Eyeing the interface of a nanobody with a RelE/ParE family protein

The target is a RelE/ParE family plasmid stabilization system protein from Enterocloster asparagiformis.

Target sequence: MFKLDYAPRAMDDLARMKDFITSRHGADVAQKSLRRITTSARRLERFPEEGPSLAGLINISTDYRYLYVRPNYLFYRIEGNCVKIVRVLNEKQDIYNILFGLSTVTDEDPI

Starting nanobody, numbered sequentially like the target: EVQLVESGGGLVQAGGSLRLSCVASGITISYGPMAWYRQPPGNERDWVATIIGSSTLYADSVKGRFTVSRDNAKNTLYLQMNSLEPEDTATYYCWDNQNRIWGQGTLVTVSS

This is the structural model for those sequences.
């Protein structure tokens, strides 16, 4: 079994997601959405290579993989016997720029 | 049976435009990563553009001229190609990274 570890930014992503969903749809919907993400992430303890690689899809060298948990992406990498969840992002966000450090705007506000 | 079918290729004069379509069947495409590649005659398949969620990324050689988009209601990925150049002559393929399948390709020929 691989160890599952959430990076601080991924924890922040989840907190922001919880607040956003709560404000628009209520706390019960937010909790269900977070549970879908964390349940999917737990599968990586047994199947760390389940998520497709981003390598070759973009012109940047990367070891990132993802799970698509509609409407959100869970981005992760494998480090030895550990699965590191690096970011949790919504499909409408500027994913490429957020992951690779090109954006000057926040994840929640594209201005 | 799962497949991607490209269409919209053909002969066009330099400076012209074409829109390619990639229709999926047997699967539902989503906001998962999809891409366009092209294979010039006698050469290897080169990356052209990728769409991840709502984010798009382009090879330097096509940036500003090509636009990738998708319509999930029609289960279709598009490539709008403007200001075509003879160097854009190739067979164009779509790629669905989630399902790991290639389309069969559509030929684009740009005459000088």
């Amino acid at each position: 079994m691989f160890k599952l570890d959430y990076a601080p930014r991924a924890m922040d992503d989840l907190a922001r997601m919880k607040d956003f969903i709560t404000s628009r749809h209520g706390a019960d919907v937010a909790q269900k959405s977070l549970r879908r993400i964390t349940t999917s992430a737990r599968r990586l303890e047994r199947f760390p290579e389940e998520g497709p690689s981003l390598a070759g899809l973009i012109n940047i060298s990367t070891d990132y993989r993802y799970l698509y948990v509609r409407p959100n992406y869970l981005f992760y990498r494998i480090e030895g016997n550990c699965v590191k969840i690096v970011r949790v992002l919504n499909e409408k966000q500027d994913i490429y720029n957020i992951l690779f450090g090109l954006s000057t705007v926040t994840d929640e506000d594209p201005i | 049976e799962v497949q991607l079918v490209e269409s919209g290729g053909g002969l066009v004069q330099a400076g012209g435009s074409l829109r390619l379509s990639c229709v999926a069947s047997g699967i539902t495409i989503s906001y998962g990563p999809m891409a366009w590649y092209r294979q010039p005659p006698g050469n290897e398949r080169d990356w052209v553009a990728t769409i991840i969620g709502s984010s798009t990324l382009y090879a330097d050689s096509v940036k500003g001229r090509f636009t990738v988009s998708r319509d999930n209601a029609k289960n279709t990925l598009y490539l709008q190609m403007n200001s075509l150049e003879p160097e854009d002559t190739a067979t164009y393929y779509c790629w669905d990274n989630q399902n790991r399948i290639w389309g069969q390709g559509t030929l684009v020929t740009v005459s000088s």

All structures and binding effects here are predictions from modelled interfaces, not measurements.

Problem: Suppose someone swapped in Q98->L in the nanobody's CDR3. Would that be a predicted upgrade for binding?

Solution: Yes, an upgrade over the start, and this mutant becomes the incumbent, the best design so far. Glutamine hydrogen bonds to target Y66, while leucine just brushes target P52 and Y66. Binder Y31 also shifts from target K92 to Y68. A nonpolar side chain may suit this ring-lined patch better.

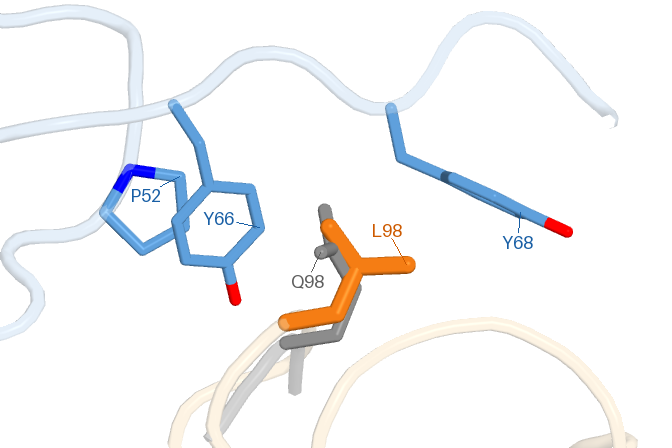
Q98->L near target P52, Y66 and Y68, with the old side chain gray, the new one orange and target residues blue. These views use one predicted model apiece and draw its polar contacts as dashes; the description keeps to bonds found in a majority of the models.

Problem: Would L98->I, at the same position, be considered affinity-maturing in the model?

Solution: No, predicted affinity erodes sharply. Isoleucine rests against target Y68 instead of grazing P52 and Y66. Binder I52 gains target F75, but binder W47 loses its packing with target L57. Since the two side chains are isomers, shape probably matters: branching next to the backbone may fit poorly.

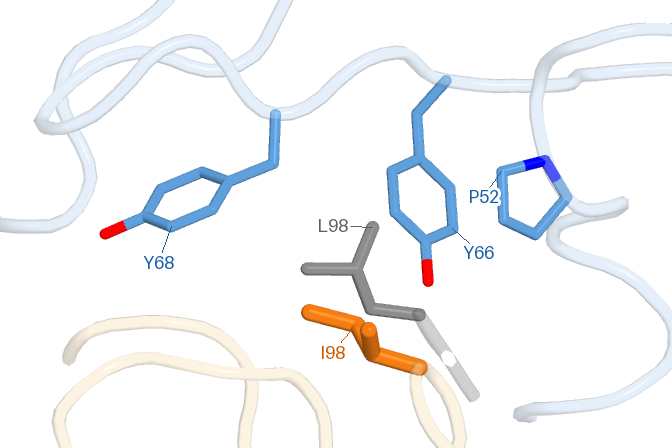
L98->I beside target P52, Y66 and Y68.

Problem: Is S54->W in CDR2 neutral as far as predicted binding goes?

Solution: No, it is very detrimental. Tryptophan keeps the backbone-to-backbone hydrogen bond with target E91 and leans on target K92, but loses serine's side-chain bond to the E91 backbone. Binder W47 again slips off target L57. The rigid ring may be awkward against this polar loop.

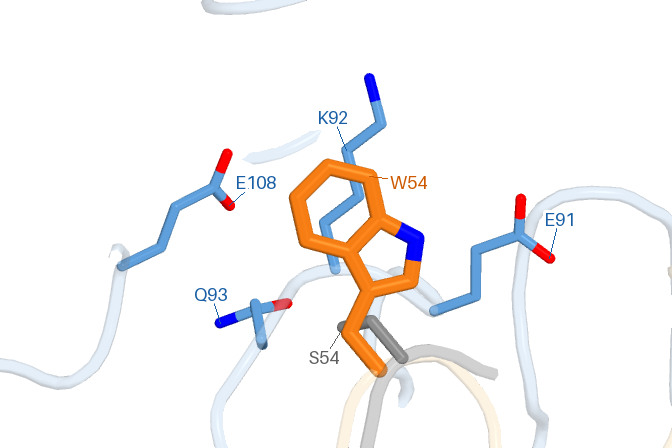
S54->W with target E91, K92, Q93 and E108.

Problem: Does Y31->V in CDR1 strengthen or weaken the modelled complex?

Solution: It weakens it. Tyrosine lies against target Y68 and R70. Valine keeps Y68 and adds a backbone hydrogen bond to target Y73, but loses R70. It likely covers too little surface to replace the ring.

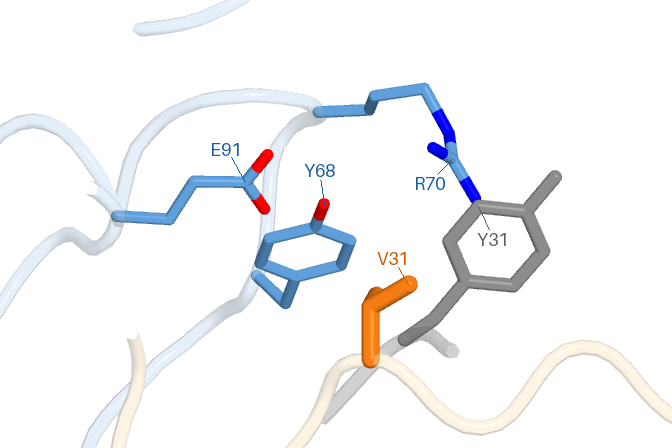
Y31->V with target Y68, R70 and E91.

Problem: Suppose someone swapped in Y31->E/P33->L/W95->F, spanning CDR1 and CDR3. Would predicted binding get an upgrade?

Solution: No, a big downgrade, and the mutant cannot be placed reliably on the target. In the incumbent, Y31 meets target Y68 and R70, P33 nestles against target Y66 and Y73, and W95 grazes target L57. Disturbing these ring contacts together may be too much, though no single substitution can be blamed.

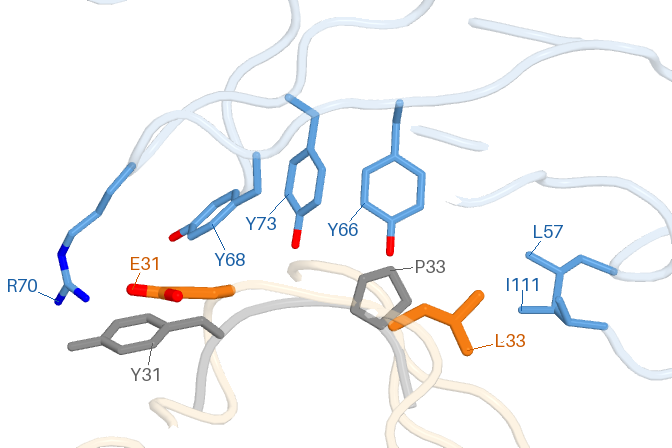
P33->L and Y31->E with target L57, Y66, Y68, R70 and Y73.

Problem: Would R100->Y in CDR3 be expected to mature affinity?

Solution: No, expected affinity falls steeply, and no trustworthy pose emerges. The arginine sits near target R65, so removing a repulsion between like charges looks attractive. The contacts do not explain the loss, though nearby target E49 and E50 might favor a positive charge.

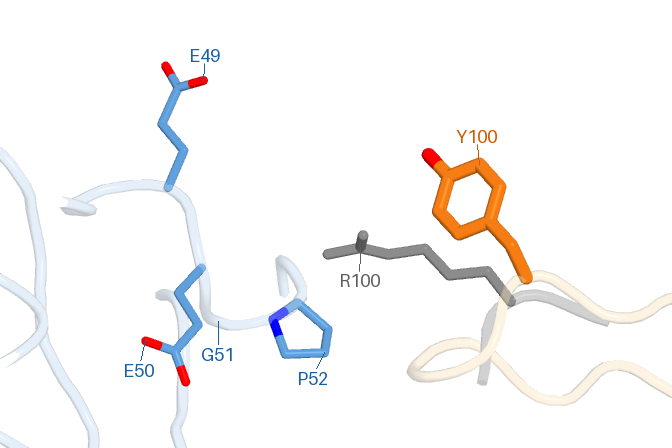
R100->Y laid onto the earlier design's pose, near target E49, E50, G51 and P52.

Problem: Is S54->K in CDR2 a neutral change for computed binding?

Solution: No, it is beneficial, and lysine joins L98 in the new incumbent. Serine's hydrogen bonds to target E91 give way to light contact with target K92 and Q93, while binder Y31 moves from target Y68 to K92. These contacts hardly explain the gain. Unlike tryptophan, a flexible positive side chain may suit a loop carrying the acidic E91 and D94.

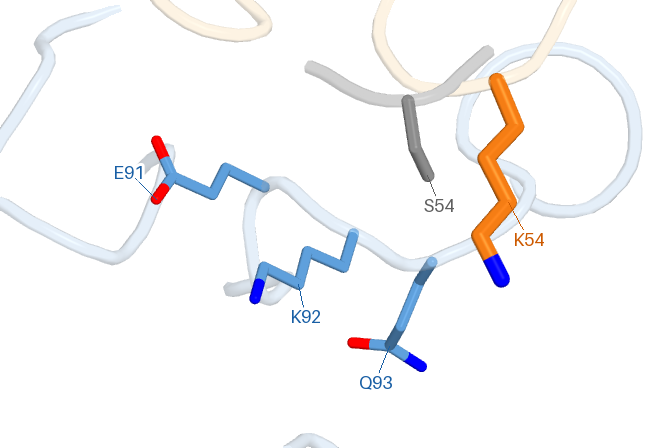
S54->K beside target E91, K92 and Q93.

Problem: Does A35->V in CDR1 strengthen or weaken the predicted complex?

Solution: It weakens it. Valine presses against target L57, which alanine only skims. However, binder N97 loses a hydrogen bond to the backbone of target S53, and binder Y31 trades target E91 and K92 for Y68 and R70. The extra bulk seems to nudge the interface out of place.

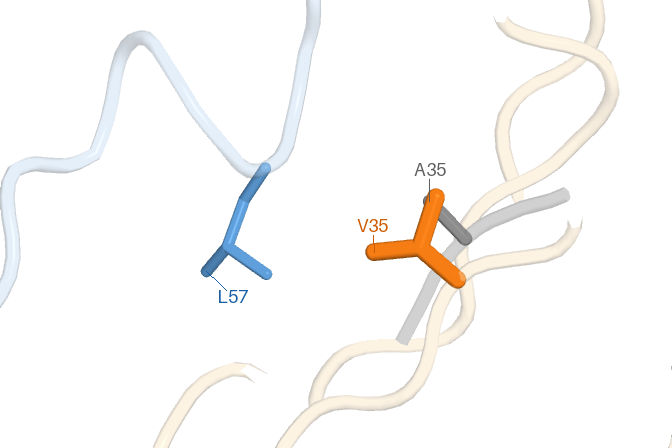
A35->V next to target L57.

Problem: Suppose someone swapped in L98->Y in CDR3. Would the model call that a binding upgrade?

Solution: No, a downgrade. In the incumbent, leucine contacts target Y68 and its backbone hydrogen bonds to target Y66. Tyrosine spreads over target P52, Y66 and Y68, but that bond disappears, as does one from binder R100 to the backbone of target E50. Wider packing apparently fails to pay for displacing the loop.

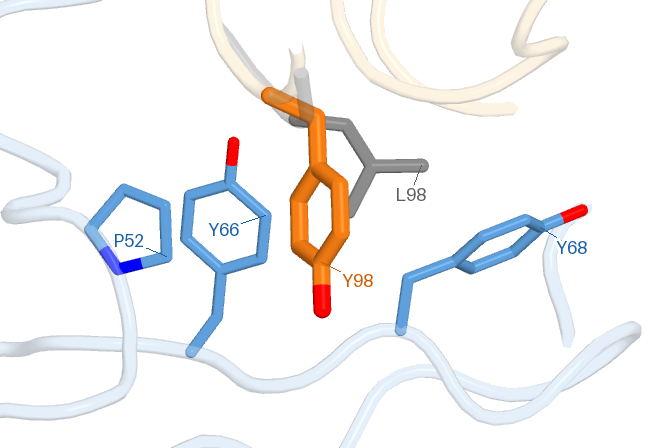
L98->Y among target P52, Y66 and Y68.

Problem: Would S30->E/T50->I/I52->F, across CDR1 and CDR2, count as affinity-maturing in the prediction?

Solution: No, predicted affinity erodes badly, and the binding pose becomes uncertain. Beforehand, S30 skims target Y68, Y73 and E91, T50 touches target L57 and hydrogen bonds to its backbone, and I52 sits against target I95. Losing threonine's hydroxyl, adding bulk or putting an acid near E91 could each contribute.

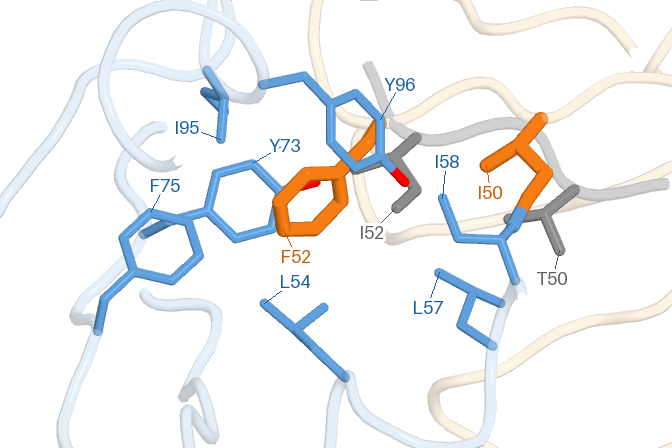
I52->F and T50->I with target L54, L57, I58, Y73, F75, I95 and Y96.

Problem: Is A35->L in CDR1 predicted to be neutral for binding?

Solution: No, it is strongly detrimental. Leucine makes fuller contact with target L57, and a few contacts form elsewhere. But binder Y37, W47 and N97 lose their hydrogen bonds to the backbone of target G56, L57 and S53, respectively. Leucine costs more than valine did, suggesting room for only a small side chain.

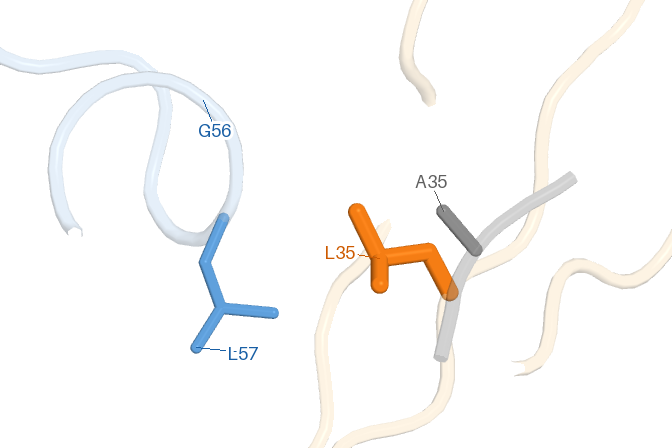
A35->L beside target G56 and L57.

Problem: Does W95->V in CDR3 strengthen or weaken the computed complex?

Solution: It weakens it greatly. Tryptophan only grazes target L57, and valine has no consistent target contact. Binder L57 also loses target I58, and binder R100 loses target P52. The large ring may brace the binding face more than its light contact suggests.

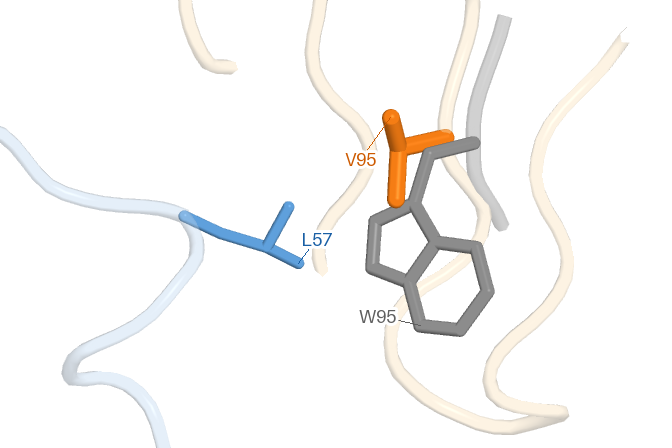
W95->V near target L57.

Problem: Suppose someone swapped in G53->E in CDR2. Would that upgrade modelled binding?

Solution: No, it is a severe downgrade with no dependable pose. Glycine lies lightly against target E91. Glutamate would bring a like charge there, and might also strain a turn that relies on glycine's flexibility.

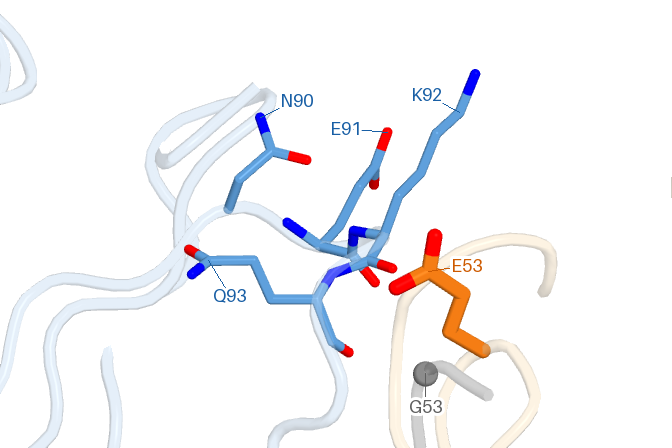
G53->E laid onto the earlier design's pose, by target N90, E91, K92 and Q93.

Problem: Would A35->E/S55->W/L98->F, one substitution in each CDR, be predicted to mature affinity?

Solution: No, predicted affinity drops heavily, and the model settles on no convincing arrangement. The mutant puts a charge where A35 skims target L57, removes the S55 hydroxyl that bonds to target D94, and enlarges L98 beside target Y66 and Y68. Each is a plausible liability, but their effects cannot be separated.

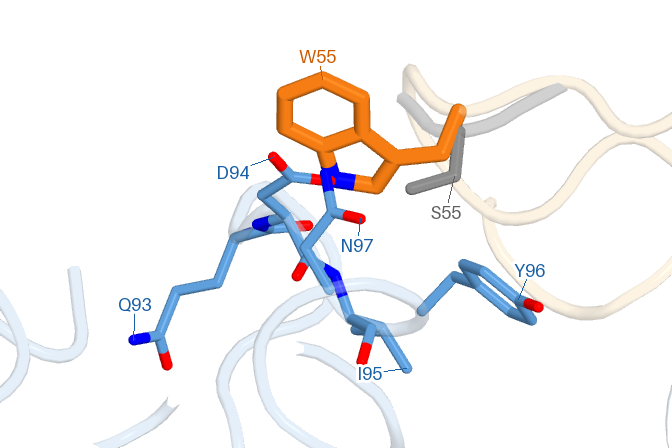
S55->W laid onto the earlier design's pose, with target Q93, D94, I95, Y96 and N97.

Problem: Is L57->G in the nanobody's CDR2 neutral for expected binding?

Solution: No, it is highly detrimental. The binder's leucine fits against target I58 and Y96, whereas glycine retains only faint contact with Y96. Lost hydrophobic burial is the likely cost.

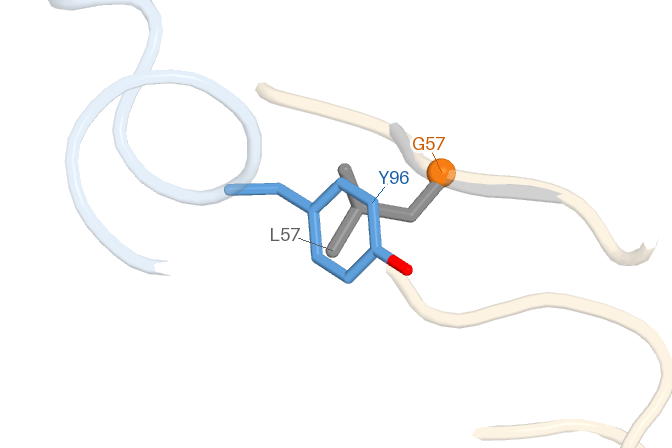
Binder L57->G near target Y96, with the old binder laid onto the new pose.

Problem: Does S30->T/Y31->P/P33->D in CDR1 strengthen or weaken the complex in the model?

Solution: It weakens it. T30 loses serine's light contacts, and P31 meets target Y68 instead of E91 and K92. D33 stays against target Y66 and Y73 and adds hydrogen bonds to both. Binder T50 and I52 gain packing, but L98 loses its hold on target Y66 and Y68, and R100 leaves target P52. The losses in CDR3 may outweigh the new bonds.

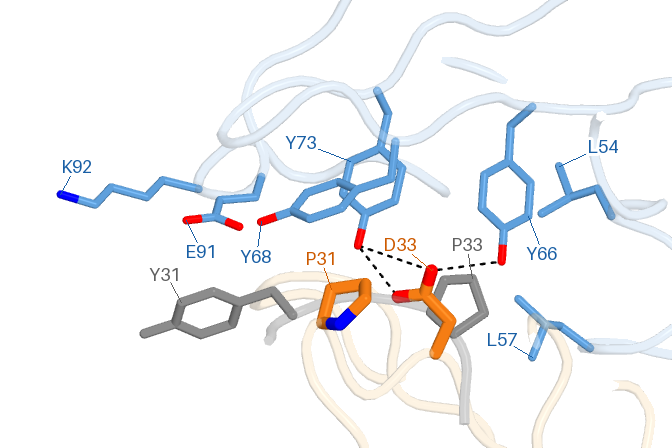
P33->D and Y31->P with target L54, L57, Y66, Y68, Y73, E91 and K92.

Problem: Suppose someone swapped in G32->L/K54->S/T56->L, across CDR1 and CDR2. Would that be an upgrade for predicted binding?

Solution: Yes, an upgrade, and all three carry into the new incumbent. L32 trades glycine's backbone hydrogen bond to target Y73 for packing against target Y68. Where lysine made only light contact, the restored S54 hydrogen bonds to the backbone of target K92, Q93 and D94. Position 56 has no lasting target contact either way. Binder P33, S55 and L98 also gain contacts. Lysine beat serine earlier, so the preference at 54 may depend on its neighbors, and no one substitution earns the credit.

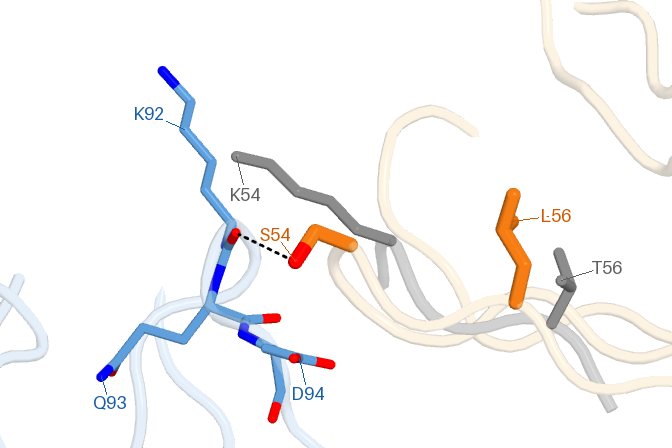
K54->S and T56->L with target K92, Q93 and D94.

Problem: Would T50->W in CDR2 be considered affinity-maturing by the model?

Solution: No, computed affinity erodes sharply. Tryptophan contacts target L57, I58 and Y96, but gives up threonine's hydrogen bond to the L57 backbone. Binder I52 gains target Y73 and F75, while S54 loses its bonds to target Q93 and D94 and pairs with E91 instead. The bulk probably pushes CDR2 out of register.

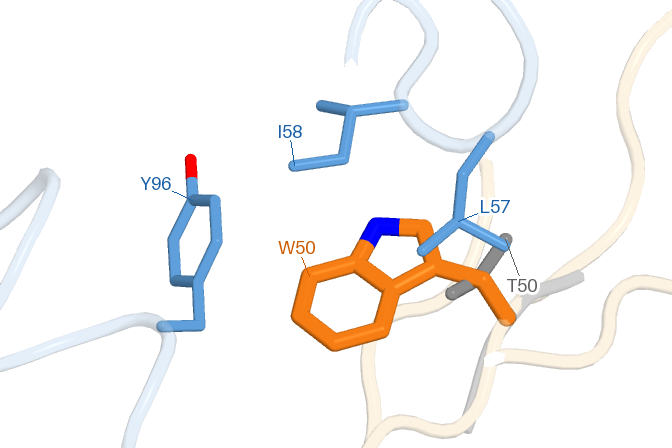
T50->W with target L57, I58 and Y96.

The best design overall carries G32->L/T56->L/Q98->L, with position 54 back to serine. It is predicted to bind far better than the start, with a confidently modelled interface.

Final sequence: EVQLVESGGGLVQAGGSLRLSCVASGITISYLPMAWYRQPPGNERDWVATIIGSSLLYADSVKGRFTVSRDNAKNTLYLQMNSLEPEDTATYYCWDNLNRIWGQGTLVTVSS

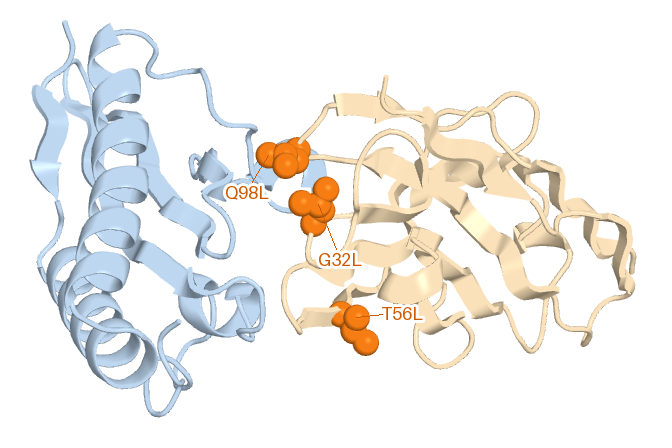
The final complex, with the target pale blue, the binder pale orange and side chains that differ from the start as orange spheres.

The predictions favor nonpolar cover for target Y66, Y68 and Y73, supplied by binder L32, P33 and L98, with Y31 reaching target E91 and K92. At 98, leucine beats glutamine, isoleucine and tyrosine. Around target G56 and L57, they favor a small A35, the hydroxyl of T50 and the large W95, with Y37 and N97 adding hydrogen bonds. Binder I52 and L57 provide hydrophobic partners for target I95, I58 and Y96.

Along the target's stretch from E91 to Y96, the predictions favor glycine at binder 53, serine or lysine at 54 depending on context, and serine at 55. They also favor keeping R100. They argue against extra bulk at 35 or 50, tryptophan at 54, glutamate at 53, and shrinking 31, 57 or 95. Added packing that costs hydrogen bonds to the target's backbone is repeatedly predicted to be a poor trade.